# Nanobody mutations against a bacterial BPSL0067 family protein

Target, a BPSL0067 family protein: MEGKPSVGTKQCVALVKFYAKAPASSLWREGAPVKGNMLLREGTAIATFVNGRYPNHASGNHAALYVGQDAGGIYVIDQWSKVNKIQARKLPFLGKNKHGGWADPSNNGDAFSVVE

Starting nanobody, numbered sequentially along the chain: QVQLVESGGGSVQAGGSLRLSCAASGQTSDIYQYGWFRQAPGKEREGVAALTASDGITYYADSVKGRFTVSLDNAKNTVYLQMNSLKPEDTALYYCAALTSRRGSRDGLNAYDYWGQGTQVTVSA

Here is the predicted structure of the unmutated complex.
Amino acid sequence: MEGKPSVGTKQCVALVKFYAKAPASSLWREGAPVKGNMLLREGTAIATFVNGRYPNHASGNHAALYVGQDAGGIYVIDQWSKVNKIQARKLPFLGKNKHGGWADPSNNGDAFSVVE
Amino acid sequence: QVQLVESGGGSVQAGGSLRLSCAASGQTSDIYQYGWFRQAPGKEREGVAALTASDGITYYADSVKGRFTVSLDNAKNTVYLQMNSLKPEDTALYYCAALTSRRGSRDGLNAYDYWGQGTQVTVSA
């Protein structure tokens, strides 16, 4: 990661900025956790955060548009550099890793919070 | 089937308080989450507050966080919305809703199944 930004992270941010009318990701702040929050409207901007902020050039972060959730995970619309297209996906609830942080945060529904 | 009846709406001056009630009846043991929603004229319905029945975990819209409190009296099957520090922007028709489905290939898209008729809250300057 040193010296090179993640292309996937930039594409997922671009989708959120365009469709959710979100500001630059450096201005994002971590809102409420997504899991269990059945109030969230389809199209709400959501992302993984580190210490309440969205790191601009780190790998392992992801942003998406919220669609819904069930007991097993969240449904999102997102965009990855590898796929280079908008797609609907389910991000399962994977729980925590051995250090108490979220396992595989960019693919883990537990790790997502509302973008504020 | 679940029935929801809201009460406690009314008119109040800015800075005032109101408590809304939502009495649930029918198959209330099937309720996973209670929600409060509101709709002002010319605007889309928006989520205000929610409470998960099994563990009491609550969720709030940013616009009401710190001012509104949702709570549940399990013995009465009644959910409350305590609204403090009311602003004119809080003026709306407030709805109670219940979500009974927690699983399914497509039903996790945040559709609340049951809705009350709504109770009007009007906050004057």
């Amino acid at each position: 990661m040193e010296g090179k930004p993640s292309v996937g992270t930039k594409q997922c941010v671009a989708l959120v900025k365009f469709y959710a009318k979100a500001p630059a990701s450096s201005l994002w702040r971590e809102g409420a956790p997504v899991k269990g929050n059945m109030l969230l409207r389809e199209g709400t901007a959501i992302a993984t955060f580190v210490n309440g902020r969205y790191p601009n050039h780190a790998s392992g972060n992801h942003a998406a548009l919220y669609v819904g959730q069930d007991a097993g995970g969240i449904y999102v619309i997102d965009q990855w550099s590898k796929v280079n297209k908008i797609q609907a996906r389910k991000l399962p609830f994977l729980g925590k890793n051995k250090h108490g942080g979220w396992a595989d945060p960019s693919n883990n529904g537990d790790a997502f919070s509302v973008v504020e | 089937q679940v029935q929801l009846v809201e009460s406690g709406g009314g008119s109040v001056q800015a800075g005032g308080s109101l408590r809304l009630s939502c009495a649930a009846s029918g198959q209330t043991s099937d309720i996973y989450q209670y929600g409060w929603f509101r709709q002002a004229p010319g605007k889309e319905r928006e989520g205000v507050a929610a409470l998960t029945a099994s563990d009491g975990i609550t969720y709030y819209a940013d616009s009401v966080k710190g001012r509104f409190t949702v709570s549940l009296d399990n013995a009465k099957n009644t959910v409350y919305l305590q609204m403090n520090s009311l602003k004119p922007e809080d003026t709306a028709l407030y709805y109670c809703a219940a979500l009974t489905s927690r699983r399914g290939s497509r039903d996790g898209l945040n559709a609340y199944d049951y809705w009350g008729q709504g109770t009007q809250v009007t906050v004057s300057a």

All structures and binding effects described here were predicted by computation, and none was measured in the laboratory.

## Step 1: R103N

Once R103N was made, the predicted interaction with the target was essentially preserved. Neither arginine nor asparagine at this CDR3 position made a persistent target contact, which probably explains why the charge was dispensable. The starting design remained the baseline.

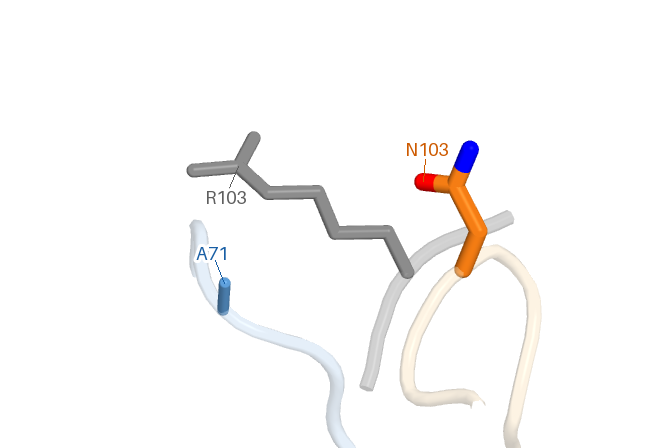
R103N near target A71, with the old side chain in gray, the new one in orange and the target in blue, as in all close-ups. Each close-up shows one of several predicted models, with close polar atoms joined by dashes; the description keeps to bonds found in a majority of the models.

## Step 2: Y59F

Of the baseline and the Y59F variant, the better predicted binder was the variant, which became the new baseline. In CDR2, Y59 had rested against target loop residues G36 and N37 and hydrogen-bonded to the G36 backbone. Phenylalanine kept the packing without the bond. The ring therefore seemed to matter more than the hydroxyl, whose bond may not have repaid the cost of shedding water.

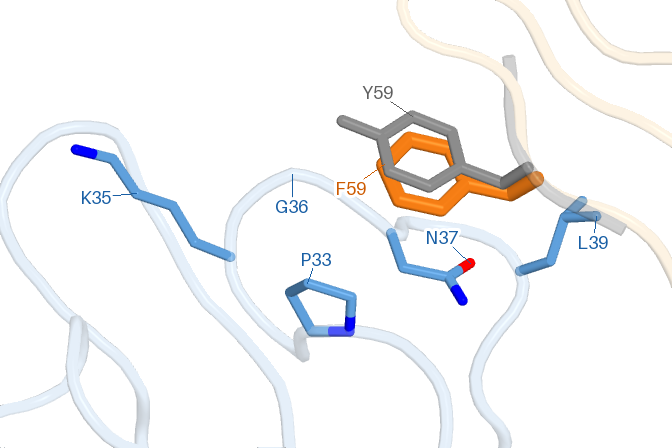
Y59F with target P33, K35, G36, N37 and L39.

## Step 3: S105I

S105I increased the predicted affinity and was carried forward. In CDR3, serine had only grazed target V67 and G68, whereas isoleucine settled against the strand residues G68 and Y75. Glycine leaves room on a strand's surface, and a branched hydrocarbon plausibly filled it while meeting the nearby aromatic ring.

Neighboring binder residues also changed their contacts. R106 gave up packing against target V67 and gained a backbone-to-backbone hydrogen bond with Q69. Binder G108 formed the same kind of bond with target M38, and binder D107 bonded to the backbone of target E42.

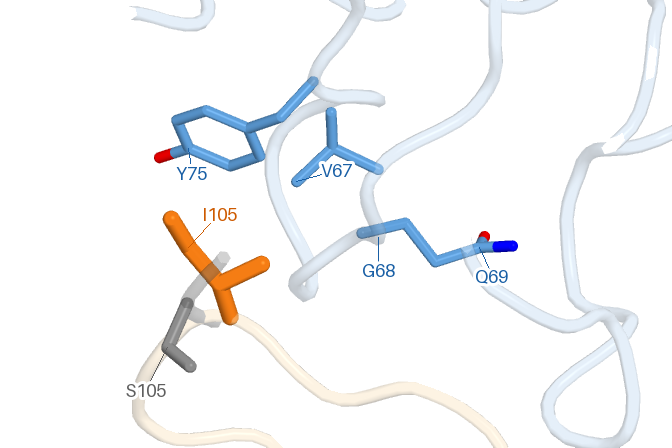
S105I with target V67, G68, Q69 and Y75.

## Step 4: T52H

With T52H in place, the binder was predicted to fall far short of the baseline, and the mutation was dropped. T52 in CDR2 had lain at the edge of contact with target G36, and the histidine variant could not be placed reliably on the target. The bulkier ring may have crowded that loop.

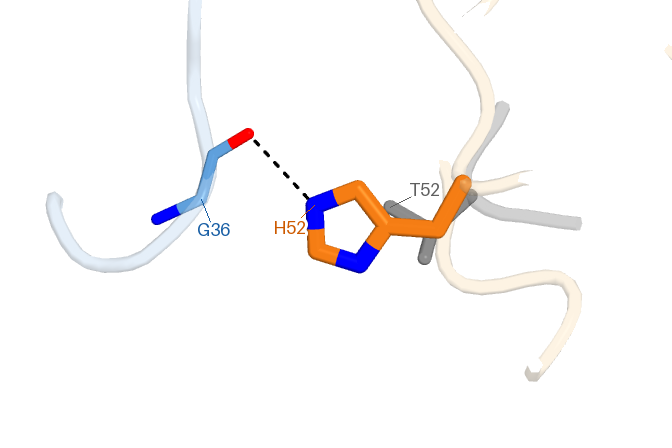
T52H with target G36.

## Step 5: Y112L

A binder carrying Y112L was expected to bind much less strongly, so tyrosine was retained. This CDR3 residue had lain against target M38 and L39, while leucine yielded no dependable model of the complex. Hydrophobicity alone was apparently insufficient, and the ring's size or flat shape may have been needed.

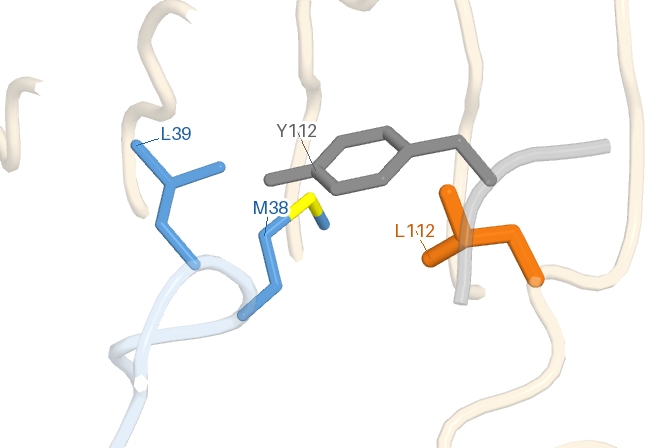
Y112L with target M38 and L39.

## Step 6: G108I

G108I severely undermined the modelled interaction and was discarded. Isoleucine contacted target L39, but the backbone hydrogen bond from this CDR3 position to M38 disappeared. So did the bonds from binder R106 to target Q69 and from binder D107 to target E42, although the close approach of those two acids was also relieved. Glycine probably allowed a loop conformation that the branched side chain disrupted.

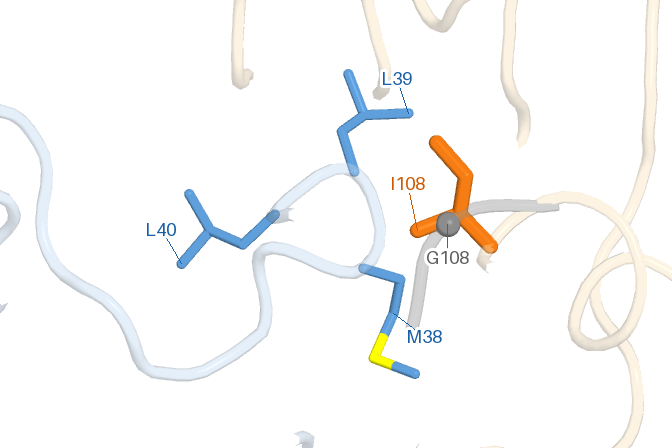
G108I with target M38, L39 and L40.

## Step 7: T52D

Between the baseline and T52D, the predictions favored the baseline by a wide margin, and it was kept. Aspartate lost threonine's slight contact with target G36, and the binder shifted. Binder K65 lost its salt bridge to target E116, while binder R102 and R106 lost their contacts with target A71 and Q69, respectively. The local contacts did not explain why both replacements of T52 were so costly.

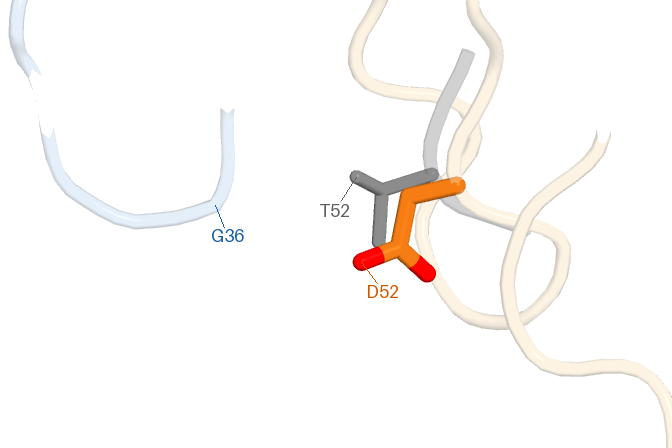
T52D with target G36.

## Step 8: G108D

G108D decreased the predicted affinity and was not adopted. Aspartate made no lasting target contact, and the backbone bond to M38 was again lost. The binder moved, separating its I105 from target G68 and Y75 and its R106 from Q69. Binder L109 took over the packing against G68 and Y75, and binder N110 hydrogen-bonded to target Y66. This alternative arrangement may have made the loss smaller than with isoleucine, but both substitutions suggested that the loop needed glycine.

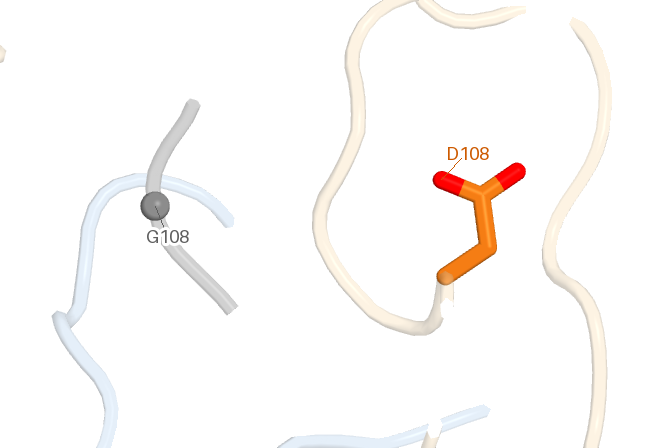
G108D, with the old binder laid onto the new pose and no target residue close enough to draw.

## Step 9: F59E

With F59E, the binder appeared in the predictions to greatly underperform the baseline, which stayed in place. Phenylalanine had covered target G36 and N37, whereas the glutamate variant had no well-defined binding position. A flexible, charged side chain was probably a poor substitute for a flat ring against this loop.

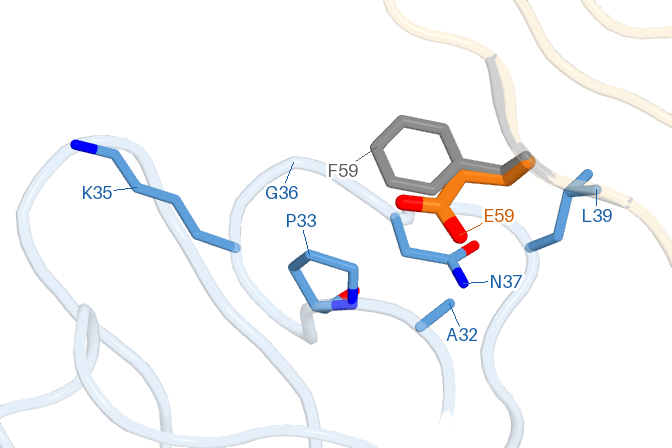
F59E, with the variant laid onto the earlier design's pose, and target A32, P33, K35, G36, N37 and L39.

## Step 10: Y112E

Y112E was expected to weaken binding sharply and was rejected. Tyrosine's contacts with target M38 and L39 gave way to an uncertain complex. A carboxylate is poorly suited to these nonpolar side chains, but because leucine had also fared badly, loss of the ring was the simpler shared explanation.

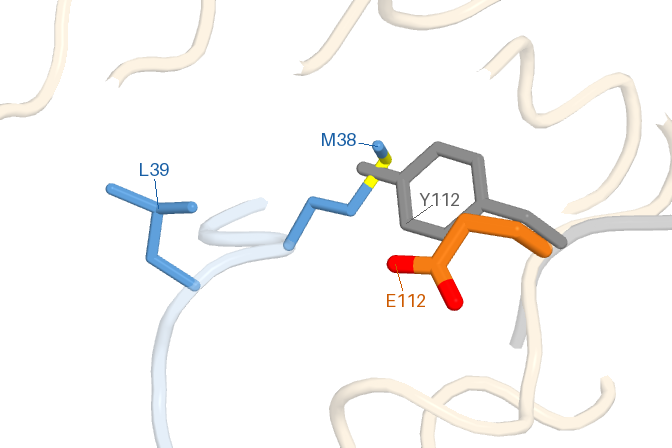
Y112E with target M38 and L39.

## Step 11: A50G

Once A50G was made, the predicted interaction was greatly weakened, so alanine was kept. Its methyl group in CDR2 had sat against target L39, which glycine scarcely reached. Binder R102 also lost contact with target A71. Removing the methyl probably left a gap beside the leucine and may have loosened the binder's backbone.

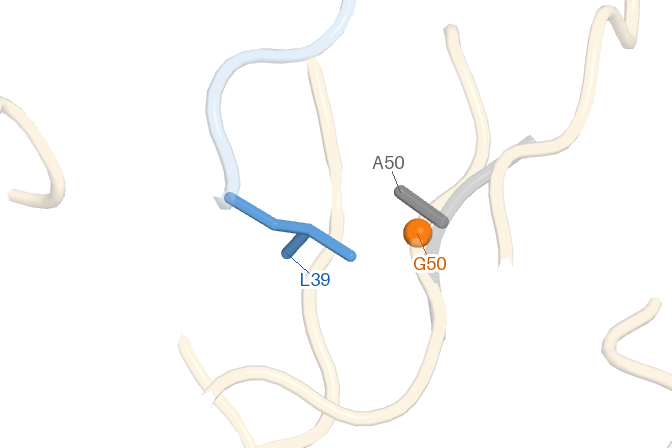
A50G with target L39.

## Step 12: G104K

Neither the G104K variant nor the baseline was clearly the better predicted binder, and the baseline was unchanged. Glycine and lysine at this CDR3 position both only skimmed target Q69 and D70. The added positive charge formed no salt bridge with D70, consistent with a side chain left largely in solvent.

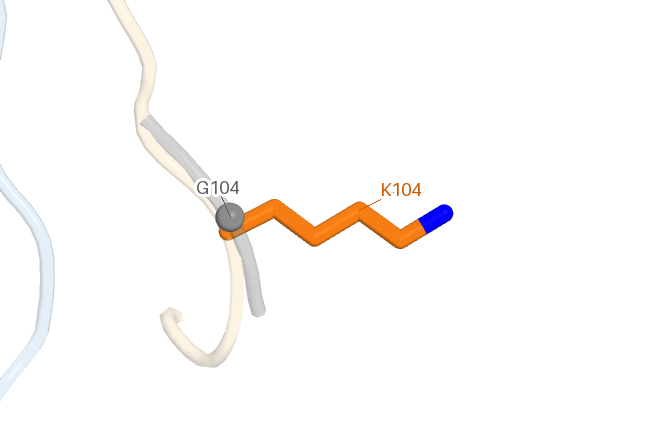
G104K, with no target residue close enough to draw.

## Step 13: F59T

F59T lowered the predicted affinity substantially and was set aside. With threonine replacing the ring that had met target G36 and N37, the binder's placement became unreliable. Threonine is uncharged, so this result and F59E together pointed to a need for aromatic surface at position 59.

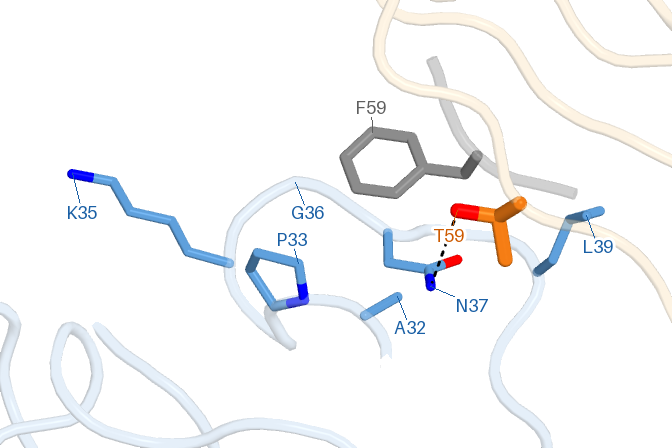
F59T with target A32, P33, K35, G36, N37 and L39.

## Step 14: Q33M

With Q33M in place, the modelled binder performed far below the baseline, and glutamine was retained. In CDR1, Q33 had hydrogen-bonded to the backbone of target G36 while lying against M38. The methionine variant gave no trustworthy complex. Methionine is similar in size but lacks the amide, suggesting that polar contact with the G36 backbone mattered here, unlike at position 59.

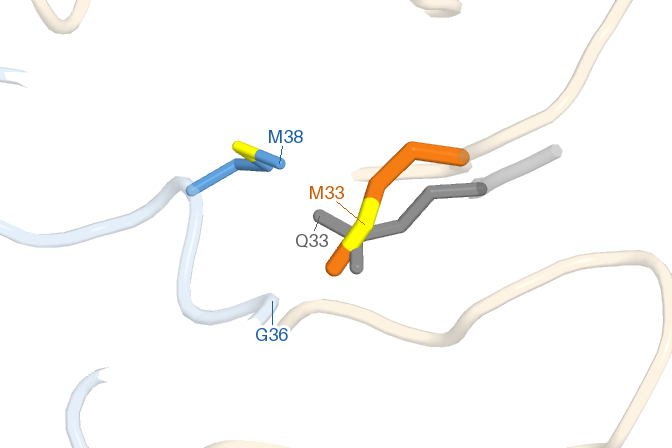
Q33M with target G36 and M38.

## Step 15: D107T

A binder carrying D107T was expected to bind more strongly, and it became the baseline. In CDR3, aspartate had bonded to the backbone of target E42, but this brought two negative charges close together. Threonine instead hydrogen-bonded to target Y66 and the L40 backbone, and it nestled against Y66 and G68. Relief of repulsion and the fit of its hydroxyl and methyl groups probably both contributed, outweighing the lost contact between binder Y112 and target L39.

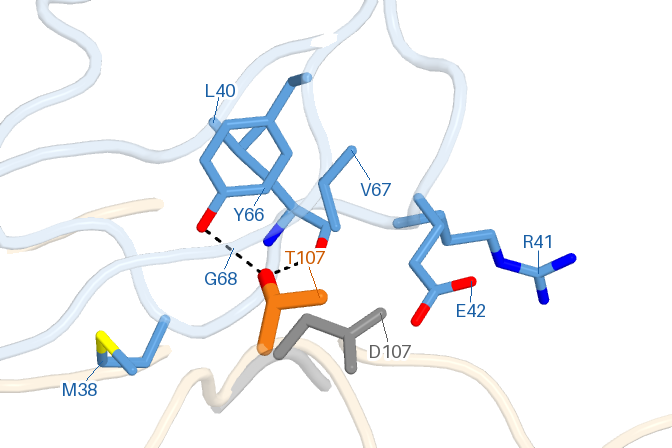
D107T with target M38, L40, R41, E42, Y66, V67 and G68.

## Step 16: R106G

R106G strongly undermined the predicted interaction and was not carried forward. The backbone hydrogen bond from this CDR3 position to target Q69 survived, and binder Y112 regained contact with target L39, but binder T107 lost its hydrogen bond to target Y66. These changes only partly explained so large a decline. Glycine may have made the loop too flexible to hold its neighbor in place.

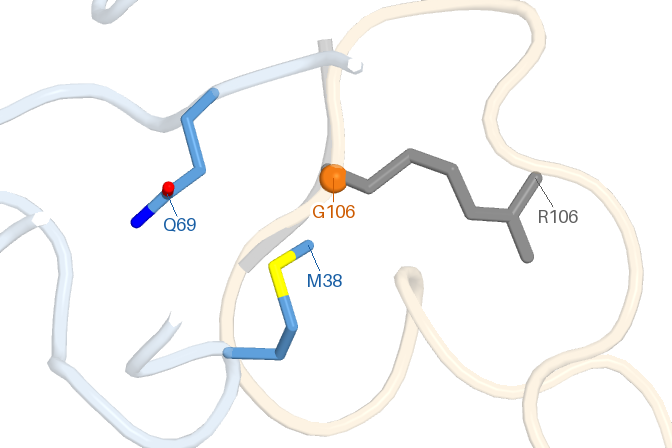
R106G with target M38 and Q69.

## The resulting design

The best design was Y59F/S105I/D107T. It had a confidently modelled interface and was predicted to bind far better than the starting nanobody.

Its sequence: QVQLVESGGGSVQAGGSLRLSCAASGQTSDIYQYGWFRQAPGKEREGVAALTASDGITFYADSVKGRFTVSLDNAKNTVYLQMNSLKPEDTALYYCAALTSRRGIRTGLNAYDYWGQGTQVTVSA

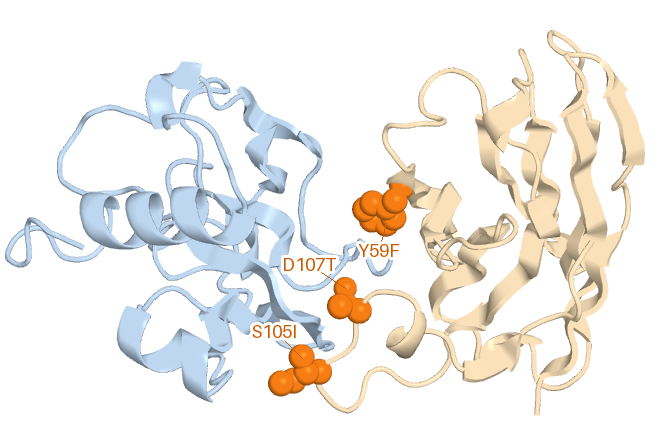
The whole final complex, with the target in pale blue, the binder in pale orange and the side chains that differ from the start as orange spheres.

## What the predictions favored

Along the target's G36–L39 loop, the predictions favored aromatic rings at binder positions 59 and 112, with phenylalanine preferred to tyrosine at 59. They also favored the amide of binder Q33 against the G36 backbone and the methyl of binder A50 against L39. Binder F37, L99 and A111 added nonpolar contacts with target L39 or M38, although these positions were not varied.

At the target's strands, the preferred binder residues were a branched hydrophobe at 105, against G68 and Y75, and a small, neutral hydroxyl-bearing residue at 107, against Y66. Binder R106 and G108 flanked the latter with backbone hydrogen bonds, R106 to target Q69 and G108 to M38 and L40. Untested salt bridges joined binder E44 to target R41 and binder K65 to target E116, while binder D62 remained near the like charge of E116.

The predictions argued against an acid beside target E42, nonaromatic residues at binder 59 or 112, methionine at 33, glycine at 50 or 106, and the tested replacements of T52 and G108. Binder positions 103 and 104 each tolerated the one substitution tried, without a clear predicted gain.